# A nanobody against the UPF0102 protein GX280_00930

The surface this nanobody covered was a helical face and a neighbouring strand, where hydrophobic side chains lay among basic ones. It belonged to the UPF0102 protein GX280_00930 from a Lentisphaerota bacterium, and the sequence used may be only one domain.

Target: MSFFSNARKRHLQLGRRGENLACKLLRAQHYDVLCRNFKVKSGEIDIVARKDAMLIFVEVKSRRHTALRRPSANLSLTQKRRIYRASQRYLREIGNPEVAFRFDLIELLLKRFSAVEIKHWEGHFTSRDLKDPKFKSFDYT

Starting nanobody: QVQLQESGGGLVQAGGSLRLSCAASGSILGDDDMTWYRQAPGKQREWVATMLDDWIRVYASSVEGRFTLSRDNAKNTVYLQMNSLKPEDTAVYYCNLYSDGKEYWGQGTQVTVSS

Predicted complex (target, then binder):
């Protein structure tokens, strides 16, 4: 019955459990989580979810919030390409259904003293954000 | 086994405030998720705000900055403070608890915002 500090317990829960929190949020938003940590040689997706008739490929990113205002979320072109490659492999593995899909980012902002904010960026990027001549080497699979 | 009771709904003019309460019988401490949903006539139920693990608060963009979650652990009660209310906030508001793989729902409380 030592309540050794709720703040310390919450800090420990935040450290490496970002994907669990993201899944909890997605469930509350009525997403159905289908798969976690889908990895292929050319890329990876943290969470694959479904809402209604749409597949959602979700990246989870934890960041330290060093200013009081919320910064814009960033994924590098390389990260976006890896997510896209993995999504196309996922679709192939489930039989290439005719289904809409979307790429989302869930950002966990770790503030000083264990505070956390979660932001869900729906449609954070599209295939248009991936246009780069170097991208051709994997287009047809 | 858990029962949820919403209260605090009512009629209010635009720009006004209301505080909804969701009281739970039984334990809702720790790893439980408390969510407010709302449903306007003829529309699908929509997510409003969630308190994850008793302390992390996340809001729909339509209510961010106007609505605030809080809780009173001694009363097993979560509150939704709704400020700067708009006619489009008119709906039945439902409290939801997700605990140990199970969902529990309240019966809902009506919020009506007149112009």

Numbering is sequential along each chain and follows no antibody scheme. All structures and effects on binding came from computation, and none from experiment.

The target's helical face presented Leu21, Lys24, Leu25, Arg27, Ala28 and Gln29, followed by His30 in a loop, while its strand ran from Ala115 to Lys119. The binder's CDR1 met Lys24, CDR2 spanned helix and strand, and CDR3 faced Arg27. Framework residues Tyr37 and Trp47 covered the end of the helix. Each step was built on, and compared with, the best design so far.

## W55T/Y98L

The pair W55T/Y98L was modelled first, and it appeared to impair binding severely. In the binder, Trp55 of CDR2 had rested on target Ala115 and Val116, and Tyr98 of CDR3 on target Arg27. With both rings gone, the binder could not be placed reliably. This step alone could not divide the blame, and the starting design stayed.

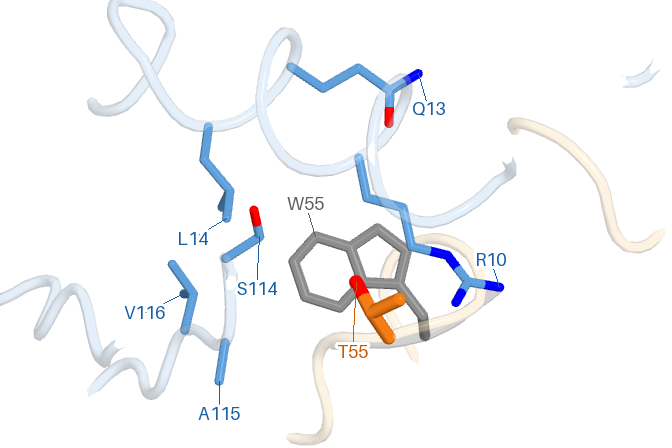
W55T laid onto the earlier pose near target Ala115 and Val116, with the old side chain gray, the new one orange and target residues blue. Each close-up shows one of several predicted models, with close polar atoms joined by dashes; a bond that most other predictions lack is treated as absent in the text.

## D31N/T35S

With D31N/T35S in CDR1, the binder was predicted to hold the target far more loosely. Asp31 had made a backbone hydrogen bond to target Lys24, and Thr35 had grazed target Ala28. Losing a negative charge near the lysine, or a methyl group that supported the loop, might have mattered. No dependable pose emerged to tell these apart, and both substitutions were dropped.

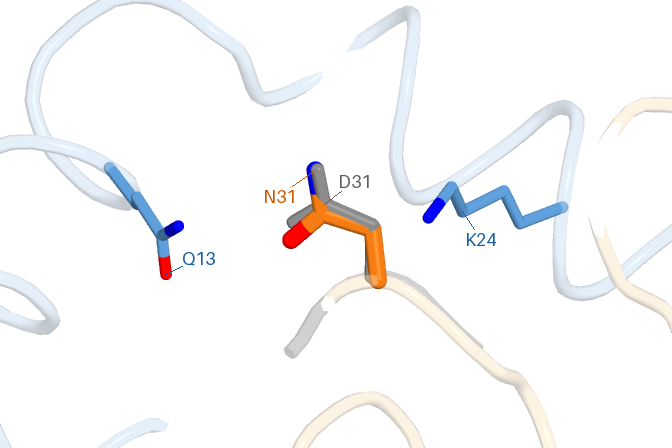
D31N laid onto the earlier pose, with target Gln13 and Lys24.

## W55T

For W55T alone, predicted binding improved over the starting design. Threonine gave up the tryptophan's contacts with target Ala115 and Val116 and made no lasting ones itself, so the contacts did not explain the gain. The bulky indole may have hindered the loop's approach to the strand. The result also pointed to Y98L as the harmful half of the earlier pair. W55T was carried forward.

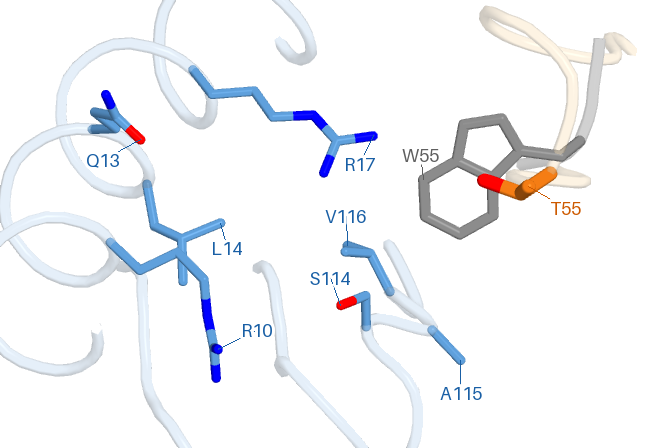
W55T beside target Ser114, Ala115 and Val116.

## L52I/E103R

Evaluating L52I/E103R suggested much poorer binding. Binder Leu52, in CDR2, had lain against target Leu21 and Lys24, and Glu103, in CDR3, had formed a salt bridge with target Arg27. Isoleucine branches closer to the backbone than leucine, and arginine would face a like charge. Either could have caused the loss of a credible pose, and neither was kept.

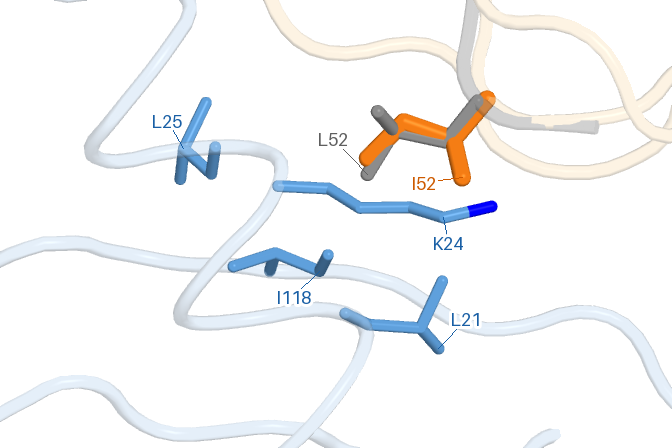
L52I laid onto the earlier pose among target Leu21, Lys24, Leu25 and Ile118.

## Y98S

Y98S sent predicted binding steeply downward. The binder's tyrosine had offered a broad surface to target Arg27, and with serine the model found no convincing placement. So small a side chain probably left a gap at this edge of the interface. Tyr98 stayed.

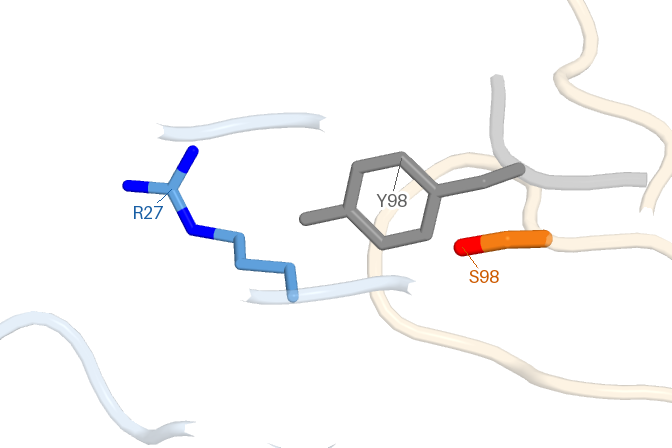
Y98S with target Arg27.

## I56F

When I56F was modelled, it appeared to weaken binding greatly. Ile56 of CDR2 had nestled against target Leu21, Val116 and Ile118, joining helix to strand. Phenylalanine is also hydrophobic, but its rigid ring may have been too large for that space. The pose became uncertain, and isoleucine was retained.

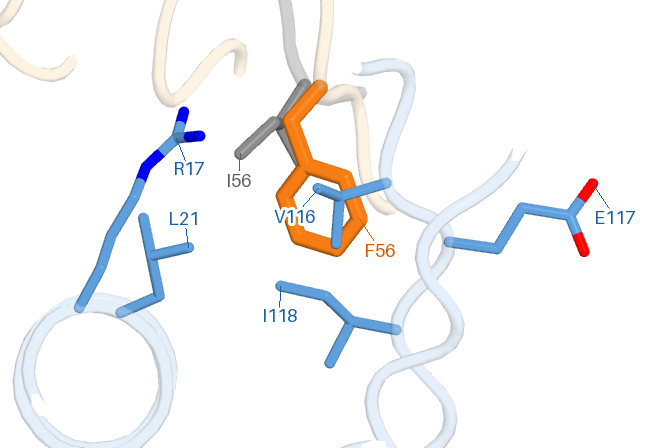
I56F laid onto the earlier pose near target Leu21, Val116 and Ile118.

## Y98N

With Y98N, the binder was expected to bind more loosely than the best design so far. Asparagine did not maintain the tyrosine's contact with target Arg27, and the binder shifted on the target. The short amide seemed unable to fill the ring's place, and it was not adopted.

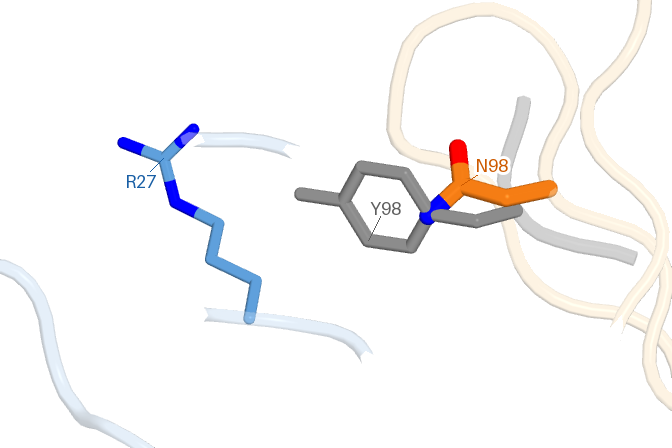
Y98N with target Arg27.

## Y98D

For Y98D, computed binding deteriorated sharply. An aspartate could in principle pair with target Arg27, yet replacing the tyrosine that lay against it left no trustworthy pose. Opposite charge apparently could not make up for lost bulk, so Tyr98 remained.

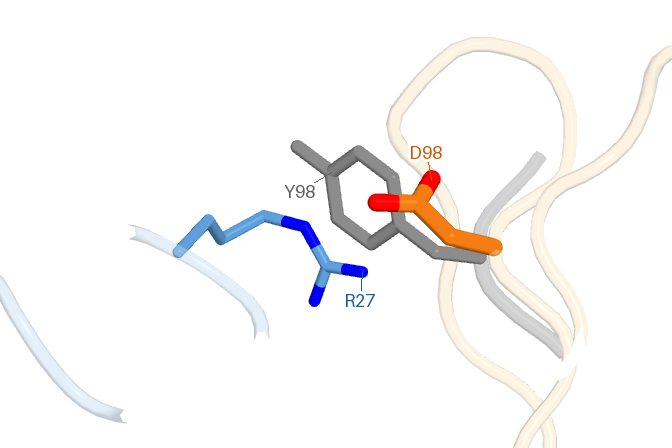
Y98D laid onto the earlier pose beside target Arg27.

## D53S

The calculation for D53S suggested essentially unchanged binding. Asp53 of CDR2 had formed a salt bridge with target Lys24, whereas serine made no persistent contact. The bridge may have been dispensable because binder Asp33 also paired with that lysine. With nothing gained, Asp53 was kept.

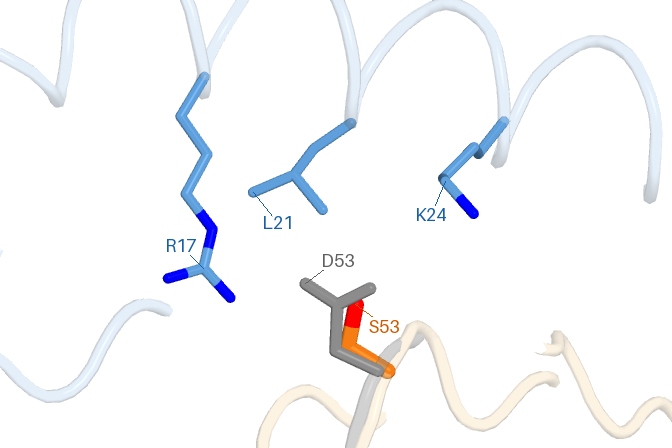
D53S with target Arg17, Leu21 and Lys24.

## R57K/E103D

R57K/E103D moved predicted binding upward. At position 57 in CDR2, neither arginine nor lysine touched the target consistently. At 103, the glutamate's salt bridge to target Arg27 gave way to a glancing contact from the shorter aspartate, while binder Tyr37 gained packing against target Ala28. Both substitutions preserved charge and may have let the binder settle differently, but neither could be credited alone. Both were carried forward.

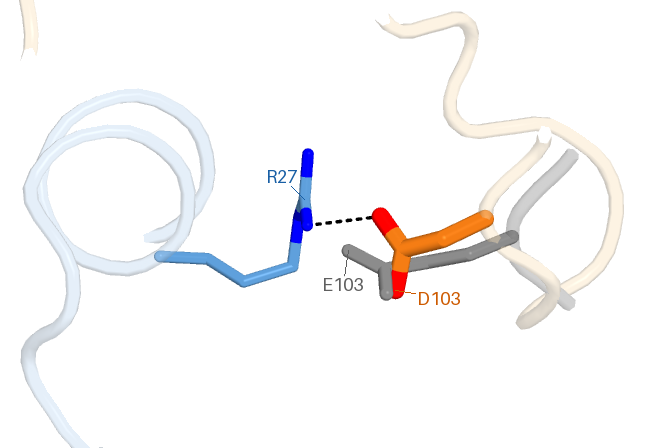
E103D with target Arg27.

## D103L

D103L was modelled next, and it appeared to impair binding. The binder's aspartate had only brushed target Arg27, and leucine lost even that contact. A negative charge near the arginine probably helped even without close pairing, something a hydrocarbon side chain could not do. Asp103 stayed.

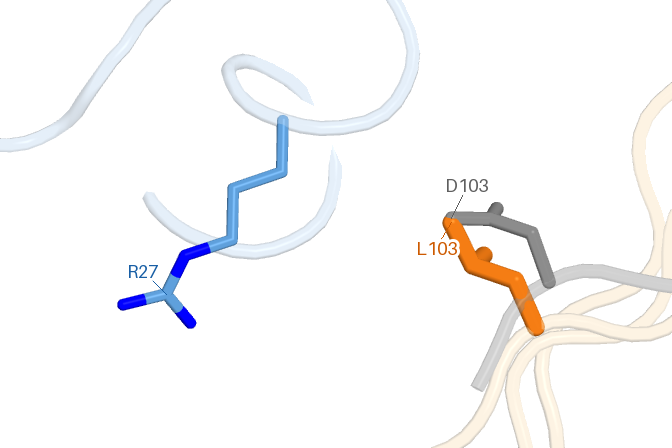
D103L with target Arg27.

## T50I

With T50I, the binder was predicted to grip the target less tightly. Thr50 of CDR2 had sat against target Ala28, whereas isoleucine made only faint contact with target Lys24, Leu25 and Ala28. The pose shifted, and binder Tyr37 lost its packing against Ala28. The extra bulk may have pushed the binder off the helix, and threonine was retained.

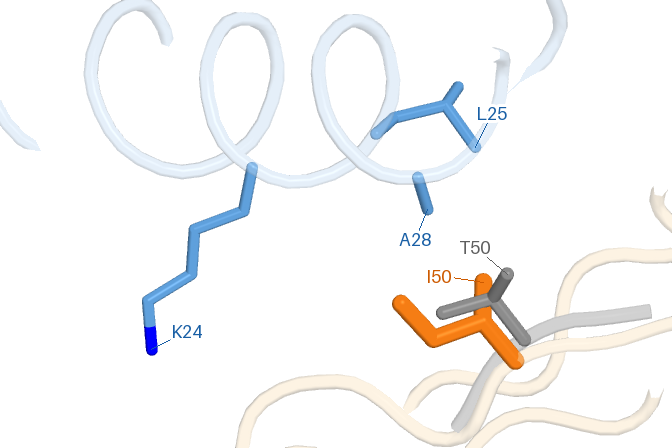
T50I facing target Lys24, Leu25 and Ala28.

## L52R

For L52R, predicted binding fell far below that of the best design so far. The binder's leucine had covered target Leu21 and Lys24, and arginine yielded no reliable pose. A long, positively charged side chain was presumably ill suited to a hydrophobic spot bordered by a lysine. It was discarded.

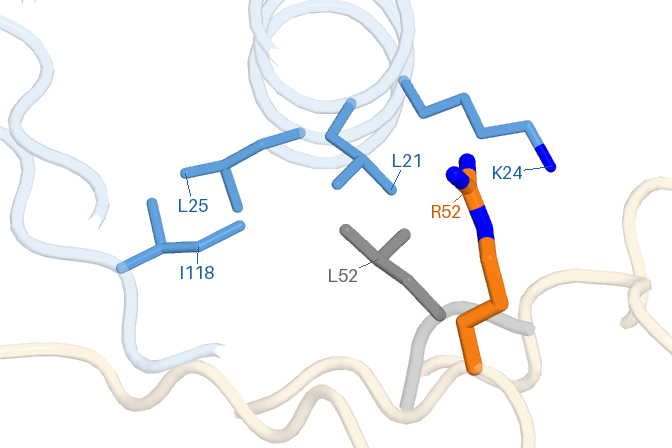
L52R laid onto the earlier pose among target Leu21, Lys24, Leu25 and Ile118.

## V58A

Evaluating V58A suggested better binding. Alanine at this CDR2 position kept the valine's contacts with target Leu25 and Ile118, and the surroundings adjusted. Binder Lys57 gained a backbone-to-backbone hydrogen bond with target Val116, Ile56 reached target Glu117, and Asp31 recovered its backbone hydrogen bond to target Lys24. Binder Tyr37 and Thr50 gave up their packing against target Ala28.

The smaller side chain probably let CDR2 lie closer to the strand, near enough for the main chains to pair. V58A was carried forward.

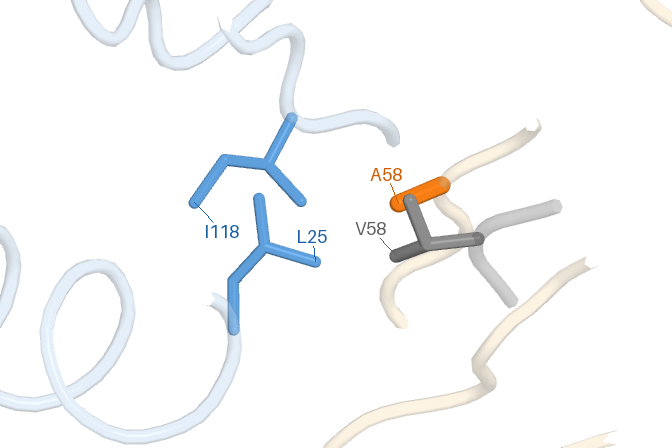
V58A against target Leu25 and Ile118.

## L52Y

L52Y drove predicted binding strongly downward. Tyrosine kept the leucine's contacts with target Leu21 and Lys24, reached target Ile118 and hydrogen-bonded to the backbone of target Leu25. Binder Thr55 also gained a main-chain hydrogen bond with target Val116, and Ile56 traded target Ala115 for Val116.

However, binder Asp31 and Asp53 lost their hydrogen bond and salt bridge to target Lys24. The ring may have distorted the fit around that lysine, outweighing the added contacts. Leu52 stayed.

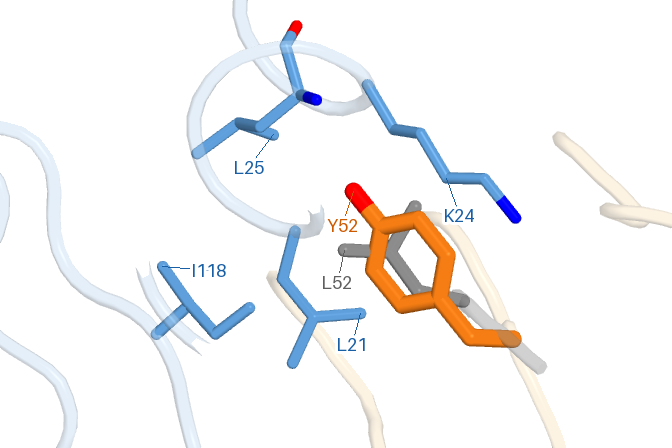
L52Y among target Leu21, Lys24, Leu25 and Ile118.

## D33R

In the model, D33R appeared to damage binding badly. Asp33 of CDR1 had both pressed against target Lys24 and formed a salt bridge with it, while arginine scarcely met it. Binder Tyr98 and Asp103 also lost their hold on target Arg27, where Asp103 had by then formed a salt bridge. Repulsion from the basic helix was a likely cause, and the aspartate was kept.

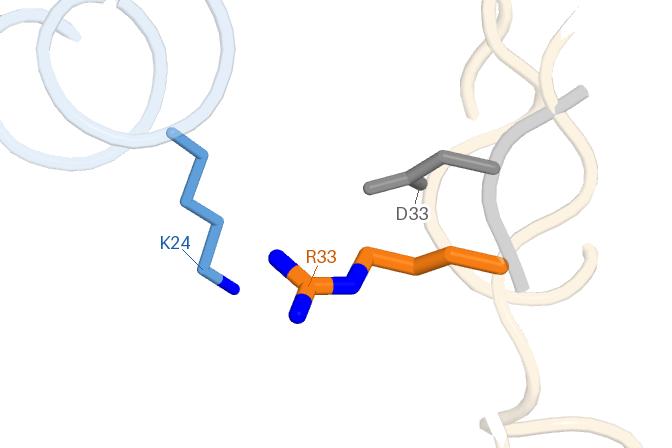
D33R with target Lys24.

## Y98R

With Y98R, the binder was predicted to bind about as well as the best design so far. Arginine did not sustain the tyrosine's contact with target Arg27, and the salt bridge from binder Asp103 disappeared too. The contacts did not explain this tolerance. Arginine's size may have preserved the shape of CDR3, though the binder had also changed since the smaller residues were tried. Tyr98 remained.

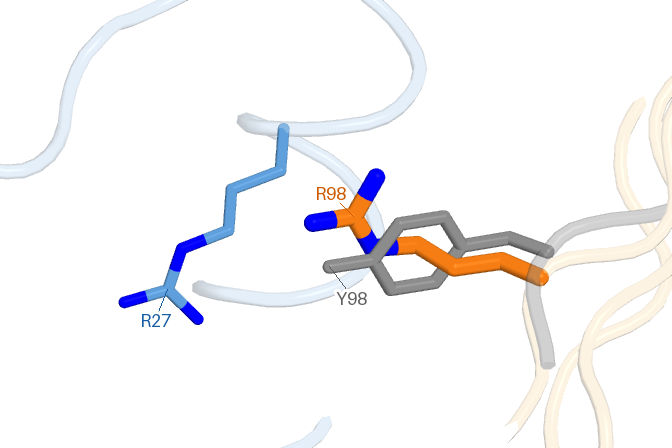
Y98R with target Arg27.

## Y98F

For Y98F, computed binding held roughly steady. Phenylalanine lay against target Arg27 as the binder's tyrosine had, suggesting that the hydroxyl contributed little. It offered no clear advantage and was not taken up.

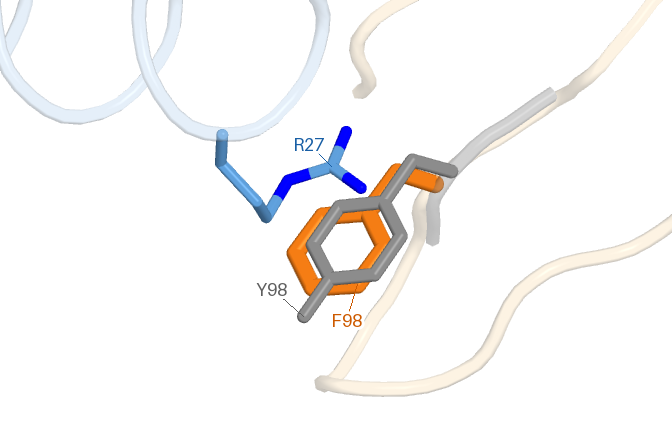
Y98F against target Arg27.

## The resulting design

The best design overall carried W55T/R57K/V58A/E103D. It was predicted to bind far better than the starting nanobody, and its interface was modelled with confidence.

Final nanobody: QVQLQESGGGLVQAGGSLRLSCAASGSILGDDDMTWYRQAPGKQREWVATMLDDTIKAYASSVEGRFTLSRDNAKNTVYLQMNSLKPEDTAVYYCNLYSDGKDYWGQGTQVTVSS

Binder Lys57 made main-chain hydrogen bonds with target Val116 and Ile118, and Asp103 formed a salt bridge with target Arg27. In the framework, Glu64 paired with target Lys119, though it also lay near the like charge of target Glu117.

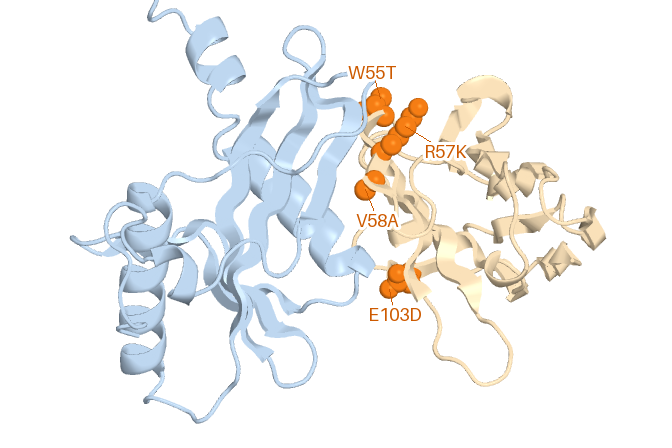
The whole final complex, with the target pale blue, the binder pale orange and the side chains that differ from the start as orange spheres.

## What this target wants from a binder

The predictions favored a compact CDR2 over the hydrophobic patch of target Leu21, Leu25 and Ile118. Binder Leu52 and Ile56 supplied medium-sized aliphatic side chains, while the smaller Thr55 and Ala58 seemed to leave room for backbone pairing with the strand. Added bulk at binder positions 50, 52 and 56 was disfavored, even when it brought new contacts.

Opposite target Lys24 and Arg27, the predictions favored acidic residues. Binder Asp33 was best not reversed in charge, and position 103 did better with aspartate than leucine, whereas Asp53 was replaceable by serine. Position 98 suited a large side chain: tyrosine, phenylalanine and arginine fared alike, while serine, asparagine, aspartate and probably leucine were substitutions to avoid.

Binder Tyr37 hydrogen-bonded to the backbone of target Ala28 and touched His30, and Trp47 covered target Leu25 and Gln29. Both held these contacts in the starting and final models, but neither was varied, so their side-chain preferences remained untested.